Mutating a minibinder against TusB

The target was TusB, a sulfurtransferase complex subunit from Methylococcales.

Target sequence: MLHIVSKVPLTTRLFDRLGTNENDSVIITGDAVITVMREGEWANYWAVVVTQMTVNVLSVDLAIRGLVESDLVSGLKLVDYSGFVDLTVVHPVMHSWH

Starting binder, 84 residues: MKEKDFQQFKKEQKEFFKEQLKILANPDIPLGEGKHNFLLSIGAVAKKMAQVGLTKSQAAQIKKVRKEAANAGQEIVIERAANQ

Modelled complex:
């Protein structure tokens, strides 16, 4: 399953759900990309998830917000819209959070 | 999938994305909502592909259609974001 995380604020329920589904992948889009900043409230939660599954971040949404890879939690995979197509090939079933 | 049916399916996906790109470009729709819905439309085609049973060659042709639409959508998002 592909989890689409696009809205803030996050809750710990998201991370509890991800912890039980390690065959899944995540794509972080929209305003939610701010949650992957290494000094942010959710950085330690994302740091755990990246050890369990592929966590992707939509590069266009980072660029719009002036964020670069060095600002982010380590272990994320940056993807563009073409990379999103590839994710939907691997995970044709999606869940949008909010 | 039979080749005649596949050519119709491919045409339908091209027409679907043409409409989705028009919606994404519509300035009356908030960009955040528009780009989220556009990403969902890419996933909707992945679901349709899983239902119709494409050969490897047919799936590759649809993947090309999807990537062309995705790249066009990304350009629209970048342009709209620059204009606020």
């Amino acid at each position: 399953m592909l989890h689409i995380v696009s809205k803030v604020p996050l809750t710990t329920r998201l991370f509890d759900r991800l912890g039980t589904n390690e065959n899944d992948s995540v794509i972080i889009t929209g305003d939610a990309v701010i949650t992957v900043m290494r000094e942010g409230e959710w950085a330690n939660y994302w740091a755990v998830v990246v050890t369990q599954m592929t966590v992707n971040v939509l590069s266009v949404d980072l660029a719009i917000r002036g964020l670069v890879e060095s600002d982010l939690v380590s272990g994320l995979k940056l993807v563009d819209y073409s990379g999103f197509v590839d994710l939907t090939v691997v995970h044709p079933v999606m869940h949008s959070w909010h | 999938m039979k080749e005649k049916d596949f050519q119709q399916f491919k045409k339908e996906q091209k027409e679907f994305f043409k409409e989705q790109l028009k919606i994404l470009a519509n300035p009356d729709i908030p960009l955040g909502e528009g780009k989220h819905n556009f990403l969902l439309s890419i996933g909707a085609v992945a679901k349709k592909m899983a239902q119709v049973g494409l050969t490897k060659s047919q799936a590759a042709q649809i993947k090309k259609v999807r990537k062309e639409a995705a790249n066009a959508g990304q350009e629209i998002v970048i342009e709209r974001a620059a204009n606020q």

The site lay mostly on target helices, with Tyr81, Phe84 and Val85 forming a largely nonpolar patch and Asp61 and Asp86 supplying negative charge. The binder faced it with helices 2 and 3. All structures and binding effects were computed, not measured, and may be mistaken.

Mutant 1. Binder Gln74 to Ala shortened a helix 3 residue that touched target Val60 and Tyr81 and hydrogen-bonded to the latter's backbone. Predicted binding went down sharply. Ala74 kept only the packing against Tyr81, suggesting that glutamine's reach and hydrogen bond mattered.

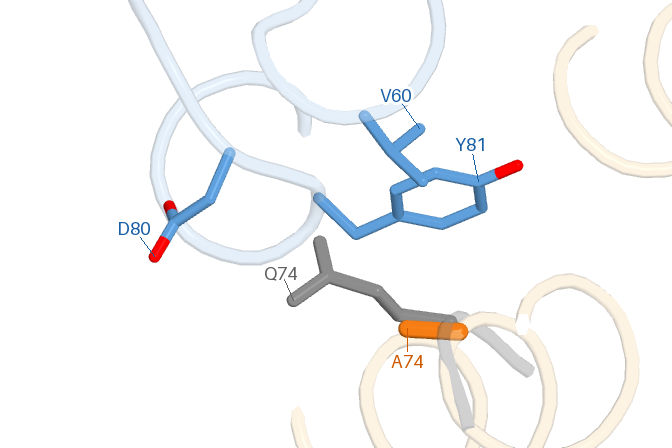
Gln74 to Ala near target Val60, Asp80 and Tyr81, with the old side chain gray, the new one orange and target residues blue. Throughout, dashed lines are the polar contacts of just the one model drawn; the text goes by what most predictions agree on, which may be fewer bonds.

Mutant 2. Binder Leu39 to Ala trimmed a helix 2 residue lying against target Tyr81 and Phe84. The computed result was a large loss of binding. No reliable pose emerged, perhaps because a methyl group could not span both rings.

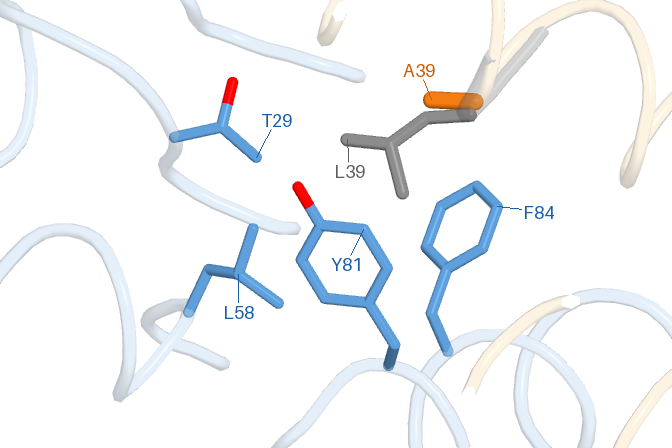
Leu39 to Ala, laid onto the earlier pose, with target Thr29, Leu58, Tyr81 and Phe84.

Mutant 3. Binder His36 to Asn and Leu39 to Tyr replaced, respectively, a hydrogen-bond partner of target Ser96 and the contact with both target rings. The mutant was predicted to bind far worse. Its placement was uncertain. Tyrosine may have crowded the patch, but the two effects were not separable.

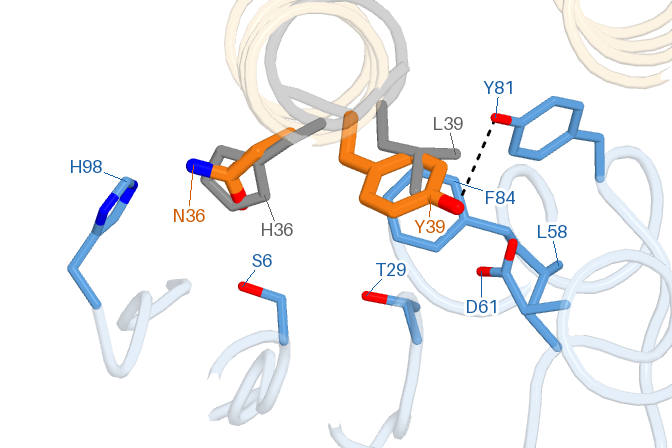
His36 to Asn and Leu39 to Tyr near target Ser6, Tyr81, Phe84 and His98.

Mutant 4. Binder Ile42 to Leu accompanied Gln74 to Arg. The isoleucine, on helix 2, had touched target Phe84 and Val85, and the glutamine Val60 and Tyr81. Modelled affinity fell relative to the current lead. The binder adopted a different pose, with Leu42 against target Arg65 and Arg74 bonding to the target's Gly66 backbone and Asp71. These contacts apparently did not make up for the original ones.

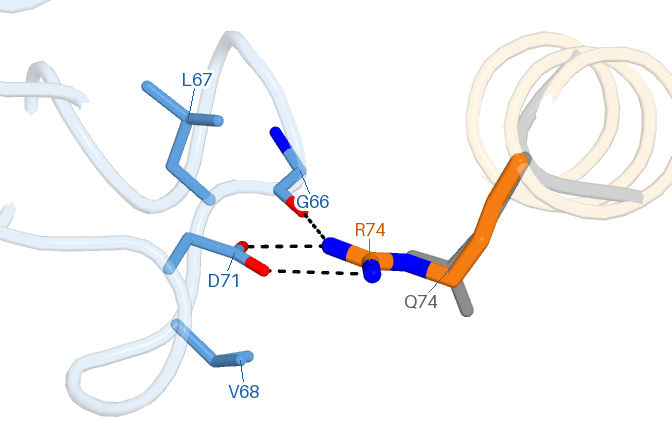
Gln74 to Arg near target Gly66 and Asp71, with the old binder laid onto the new pose.

Mutant 5. Binder Leu39 to Glu and Ala70 to Asp, on helices 2 and 3, put acids at two positions touching target Tyr81. The pair was expected to impair binding severely. No dependable pose was found, possibly reflecting the cost of burying charge beside the ring.

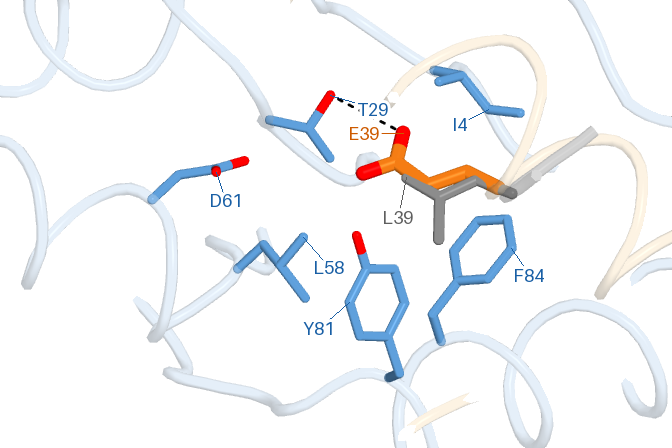
Leu39 to Glu near target Asp61, Tyr81 and Phe84.

Mutant 6. Binder Ile78 to Val shortened a helix 3 residue that grazed target Val60. Predicted binding stayed put. Valine grazed it too, so the missing carbon had probably contributed little.

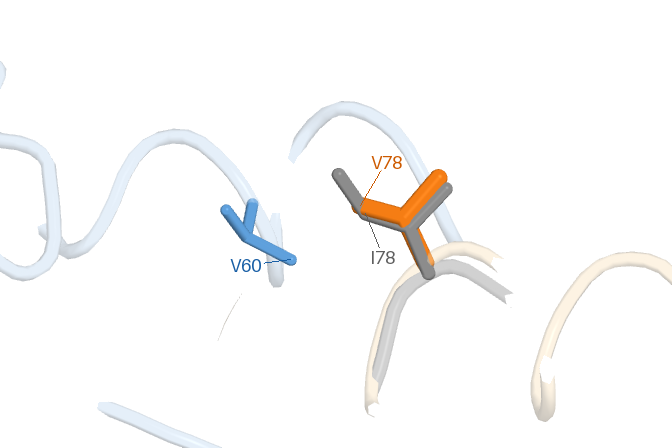
Ile78 to Val beside target Val60.

Mutant 7. Binder Gln74 to Met removed the amide that bonded to the backbone of target Tyr81. The modelled result was a large loss of binding. The binder could not be placed reliably. Since methionine has similar length, the amide seemed to be what counted.

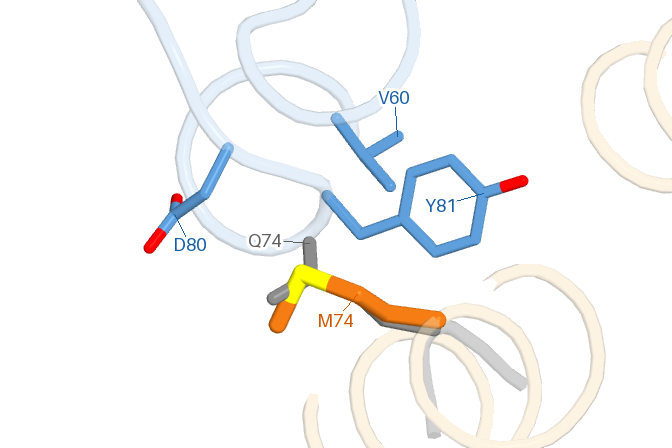
Gln74 to Met near target Val60, Asp80 and Tyr81.

Mutant 8. Binder Ile42 to Ala cut back the side chain resting on target Phe84 and Val85. This mutant was predicted to bind much worse. Alanine only brushed Phe84, presumably leaving nonpolar surface uncovered.

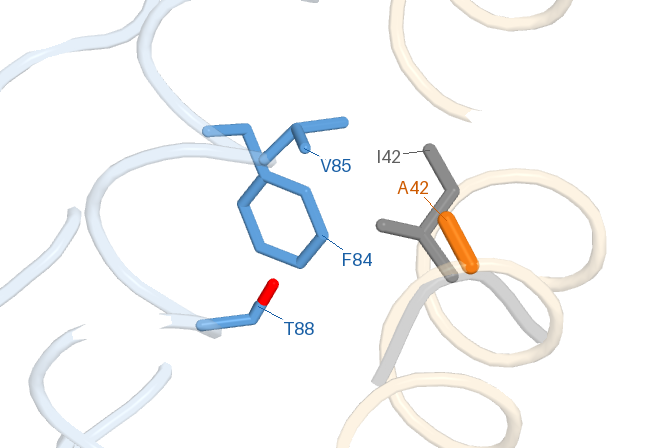
Ile42 to Ala near target Phe84, Val85 and Thr88.

Mutant 9. Binder Gly43 to Asn came with Ala81 to Lys. The glycine, on helix 2, had skimmed target Thr88, Pro92 and Met94, while the alanine, on helix 3, touched target Ile64. Computed affinity dropped far below the current lead's. Asn43 met target Phe84 and Met94 and Lys81 kept Ile64, but binder Ala46 lost target Thr88. Added bulk may have lifted helix 2, though neither mutation was isolated.

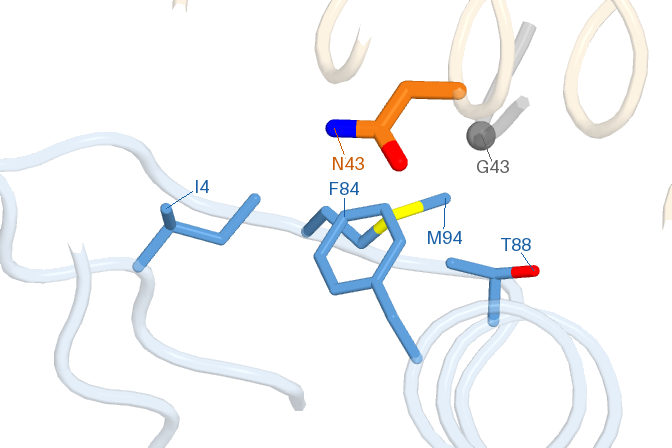
Gly43 to Asn near target Ile4, Phe84, Thr88 and Met94.

Mutant 10. Binder Arg66 to Lys and Lys67 to Glu changed helix 3 neighbours that both touched target Val85. Arg66 had hydrogen-bonded to target Thr88, and Lys67 to target Ser82 while salt-bridging Asp86. The pair was predicted to impair binding heavily. Lys66 preserved arginine's contacts, whereas Glu67 lost both polar links and faced Asp86, making repulsion the likelier cause.

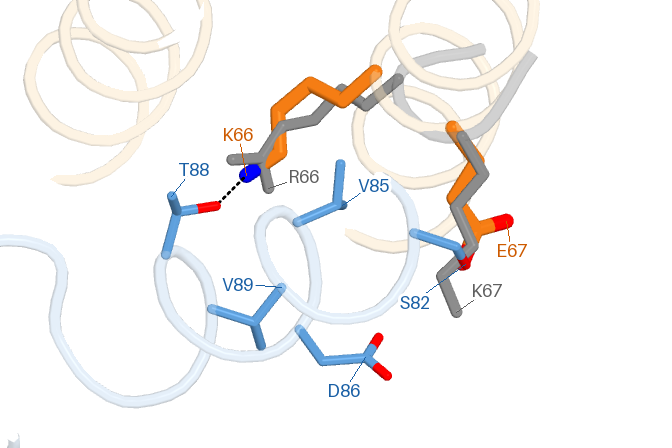
Arg66 to Lys and Lys67 to Glu near target Ser82, Val85, Asp86 and Thr88.

Mutant 11. Binder Arg66 to Met removed a charge beside target Val85 and the hydrogen bond to target Thr88. Predicted binding went up. Methionine lay across target Val85 and Val89, which probably suited a flexible nonpolar chain better than a charged one. This mutant became the current lead.

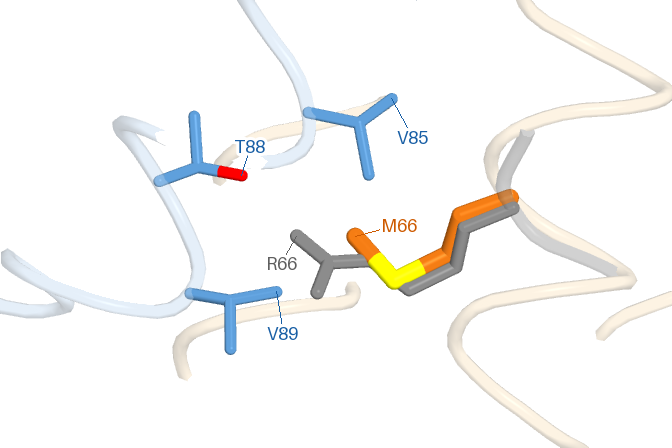
Arg66 to Met near target Val85, Thr88 and Val89.

Mutant 12. Binder Ile78 to Leu reshaped the residue grazing target Val60. The computed result was essentially no change in binding. Leucine made fuller contact with Val60, apparently too peripheral to matter, and was not kept.

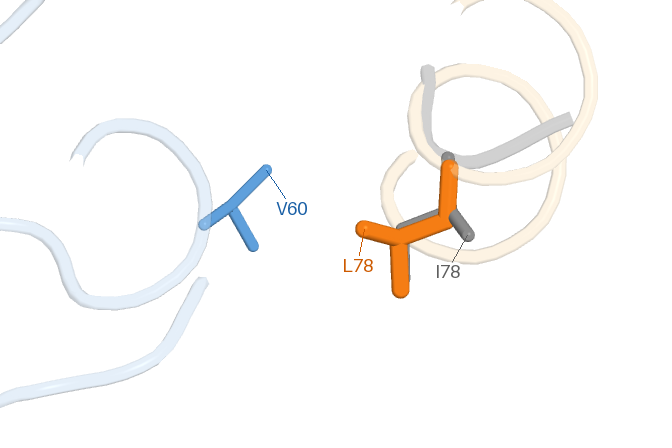
Ile78 to Leu beside target Val60.

Mutant 13. Binder Leu39 to Glu was made alone, where leucine now touched target Thr29, Leu58, Tyr81 and Phe84. The mutant was predicted to bind about equally well and was not kept. Glutamate still reached both rings and hydrogen-bonded to Tyr81, perhaps offsetting its closeness to target Asp61. This cast suspicion on Ala70 to Asp in mutant 5, although that background differed at binder position 66.

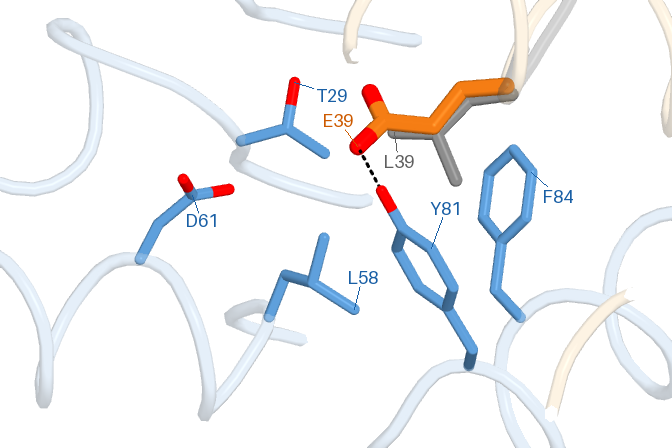
Leu39 to Glu among target Thr29, Leu58, Asp61, Tyr81 and Phe84.

Mutant 14. Binder Leu39 to Met and Gln74 to Ile changed two partners of target Tyr81. Modelled affinity fell far short of the current lead's. Met39 kept most of leucine's contacts, but Ile74 lost target Val60 and the backbone hydrogen bond. Given mutants 1 and 7, position 74 was the likelier cause.

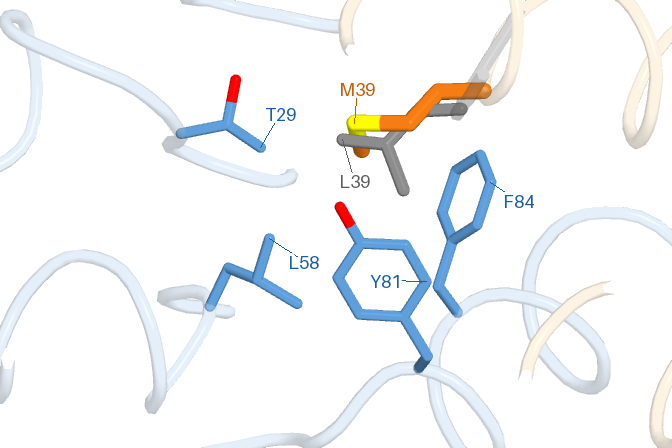
Leu39 to Met near target Thr29, Leu58, Tyr81 and Phe84.

Mutant 15. Binder Leu39 to Ala was repeated on the current lead, removing the chain that reached target Thr29, Leu58, Tyr81 and Phe84. It was expected to impair binding greatly. Alanine touched only Phe84, supporting the inference that this position needed enough length to reach both rings.

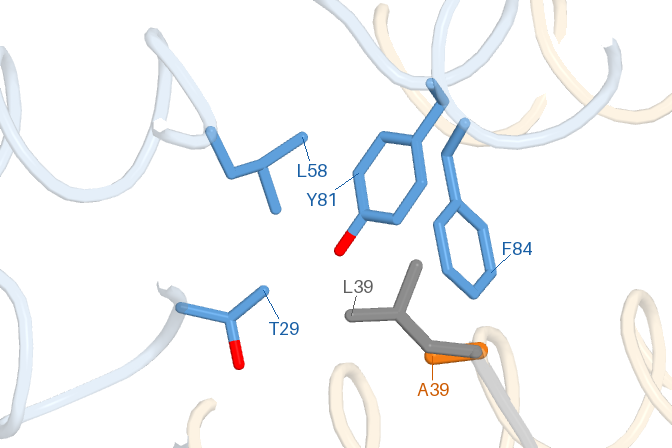
Leu39 to Ala near target Thr29, Leu58, Tyr81 and Phe84.

Mutant 16. Binder Ala81 to Val enlarged the residue against target Ile64. Predicted binding held steady. Valine found no additional partner, which may explain the tie, and the current lead stood.

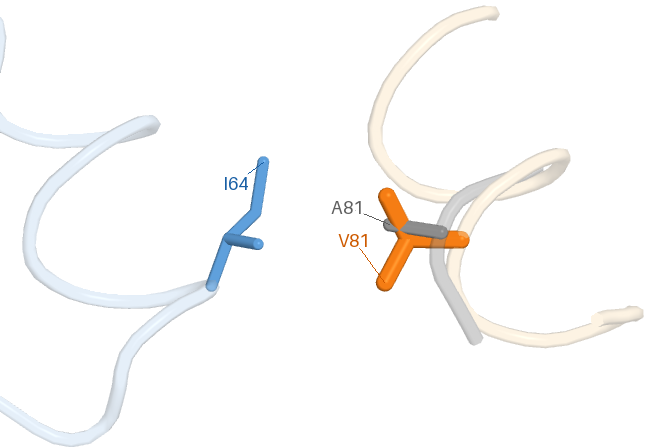
Ala81 to Val beside target Ile64.

Mutant 17. Binder Ala50 to Val added bulk where helix 2 met target Pro92. The modelled result was no appreciable change in binding. Valine kept that contact and binder Lys63 picked up target Val89, apparently to little effect. The mutation was not kept.

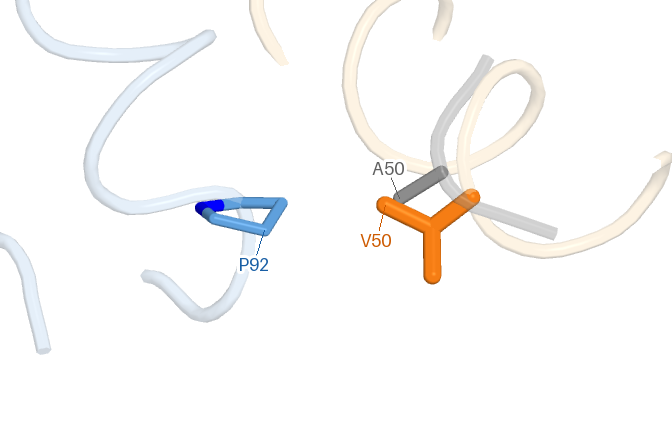
Ala50 to Val beside target Pro92.

Mutant 18. Binder Gln51 to Lys placed a charge at a helix 2 position lacking any persistent target contact. The mutant was expected to bind about as well as the current lead, which stood. Lysine found no partner either, the likely reason.

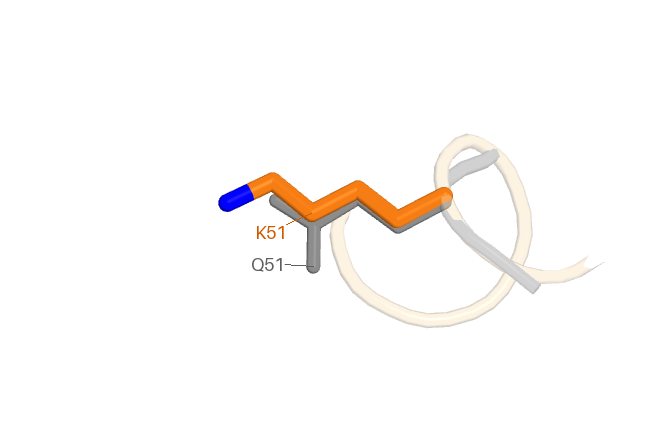
Gln51 to Lys, with no target residue close enough to draw.

Mutant 19. Binder Lys35 to Glu and Phe38 to Tyr both lay on helix 2. Lys35 had salt-bridged target Asp61 while sitting near the like-charged Arg65, and Phe38 had touched target Tyr81. The mutant showed a predicted gain in affinity over the current lead and replaced it. Glu35 touched and hydrogen-bonded to Tyr81, Tyr38 kept the ring contact, and binder His36 gained hydrogen bonds to target Ser6, Ser96 and His98. These bonds may have outweighed placing an acid near Asp61, but neither mutation could be credited alone.

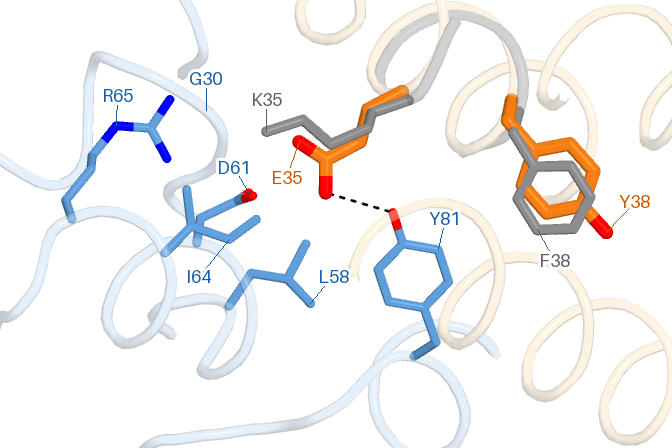
Lys35 to Glu and Phe38 to Tyr near target Asp61, Arg65 and Tyr81.

The best design was mutant 19, carrying Lys35 to Glu, Phe38 to Tyr and Arg66 to Met. It was predicted to bind far better than the start, with a confidently modelled interface.

Final sequence: MKEKDFQQFKKEQKEFFKEQLKILANPDIPLGEGEHNYLLSIGAVAKKMAQVGLTKSQAAQIKKVMKEAANAGQEIVIERAANQ

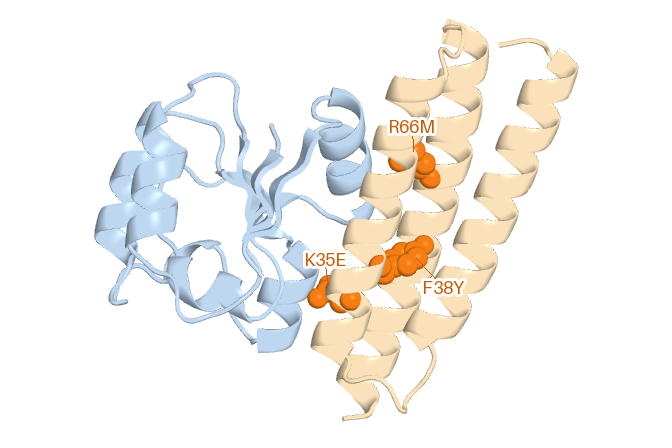
The final complex, with the target pale blue, the binder pale orange and side chains differing from the start as orange spheres.

Overall, the predictions favored a binder that covered target Tyr81, Phe84 and Val85 and made polar bonds around them. On binder helix 2, that meant Ile42 and a side chain at position 39 long enough to reach both rings, with leucine retained and glutamate tolerated. Glu35 and Tyr38 were favored as a pair. On helix 3, the predictions favored Gln74 for its backbone hydrogen bond, nonpolar Met66 over target Val85 and Val89, and probably a positive Lys67 opposite target Asp86. The modest changes tried singly at binder positions 50, 51, 78 and 81 made little difference. The predictions argued against alanine at binder position 39 or 42 and against replacing Gln74. Less certainly, since they came only in pairs, they also disfavored acids at 67 or 70, Asn36 with Tyr39, and Asn43 with Lys81.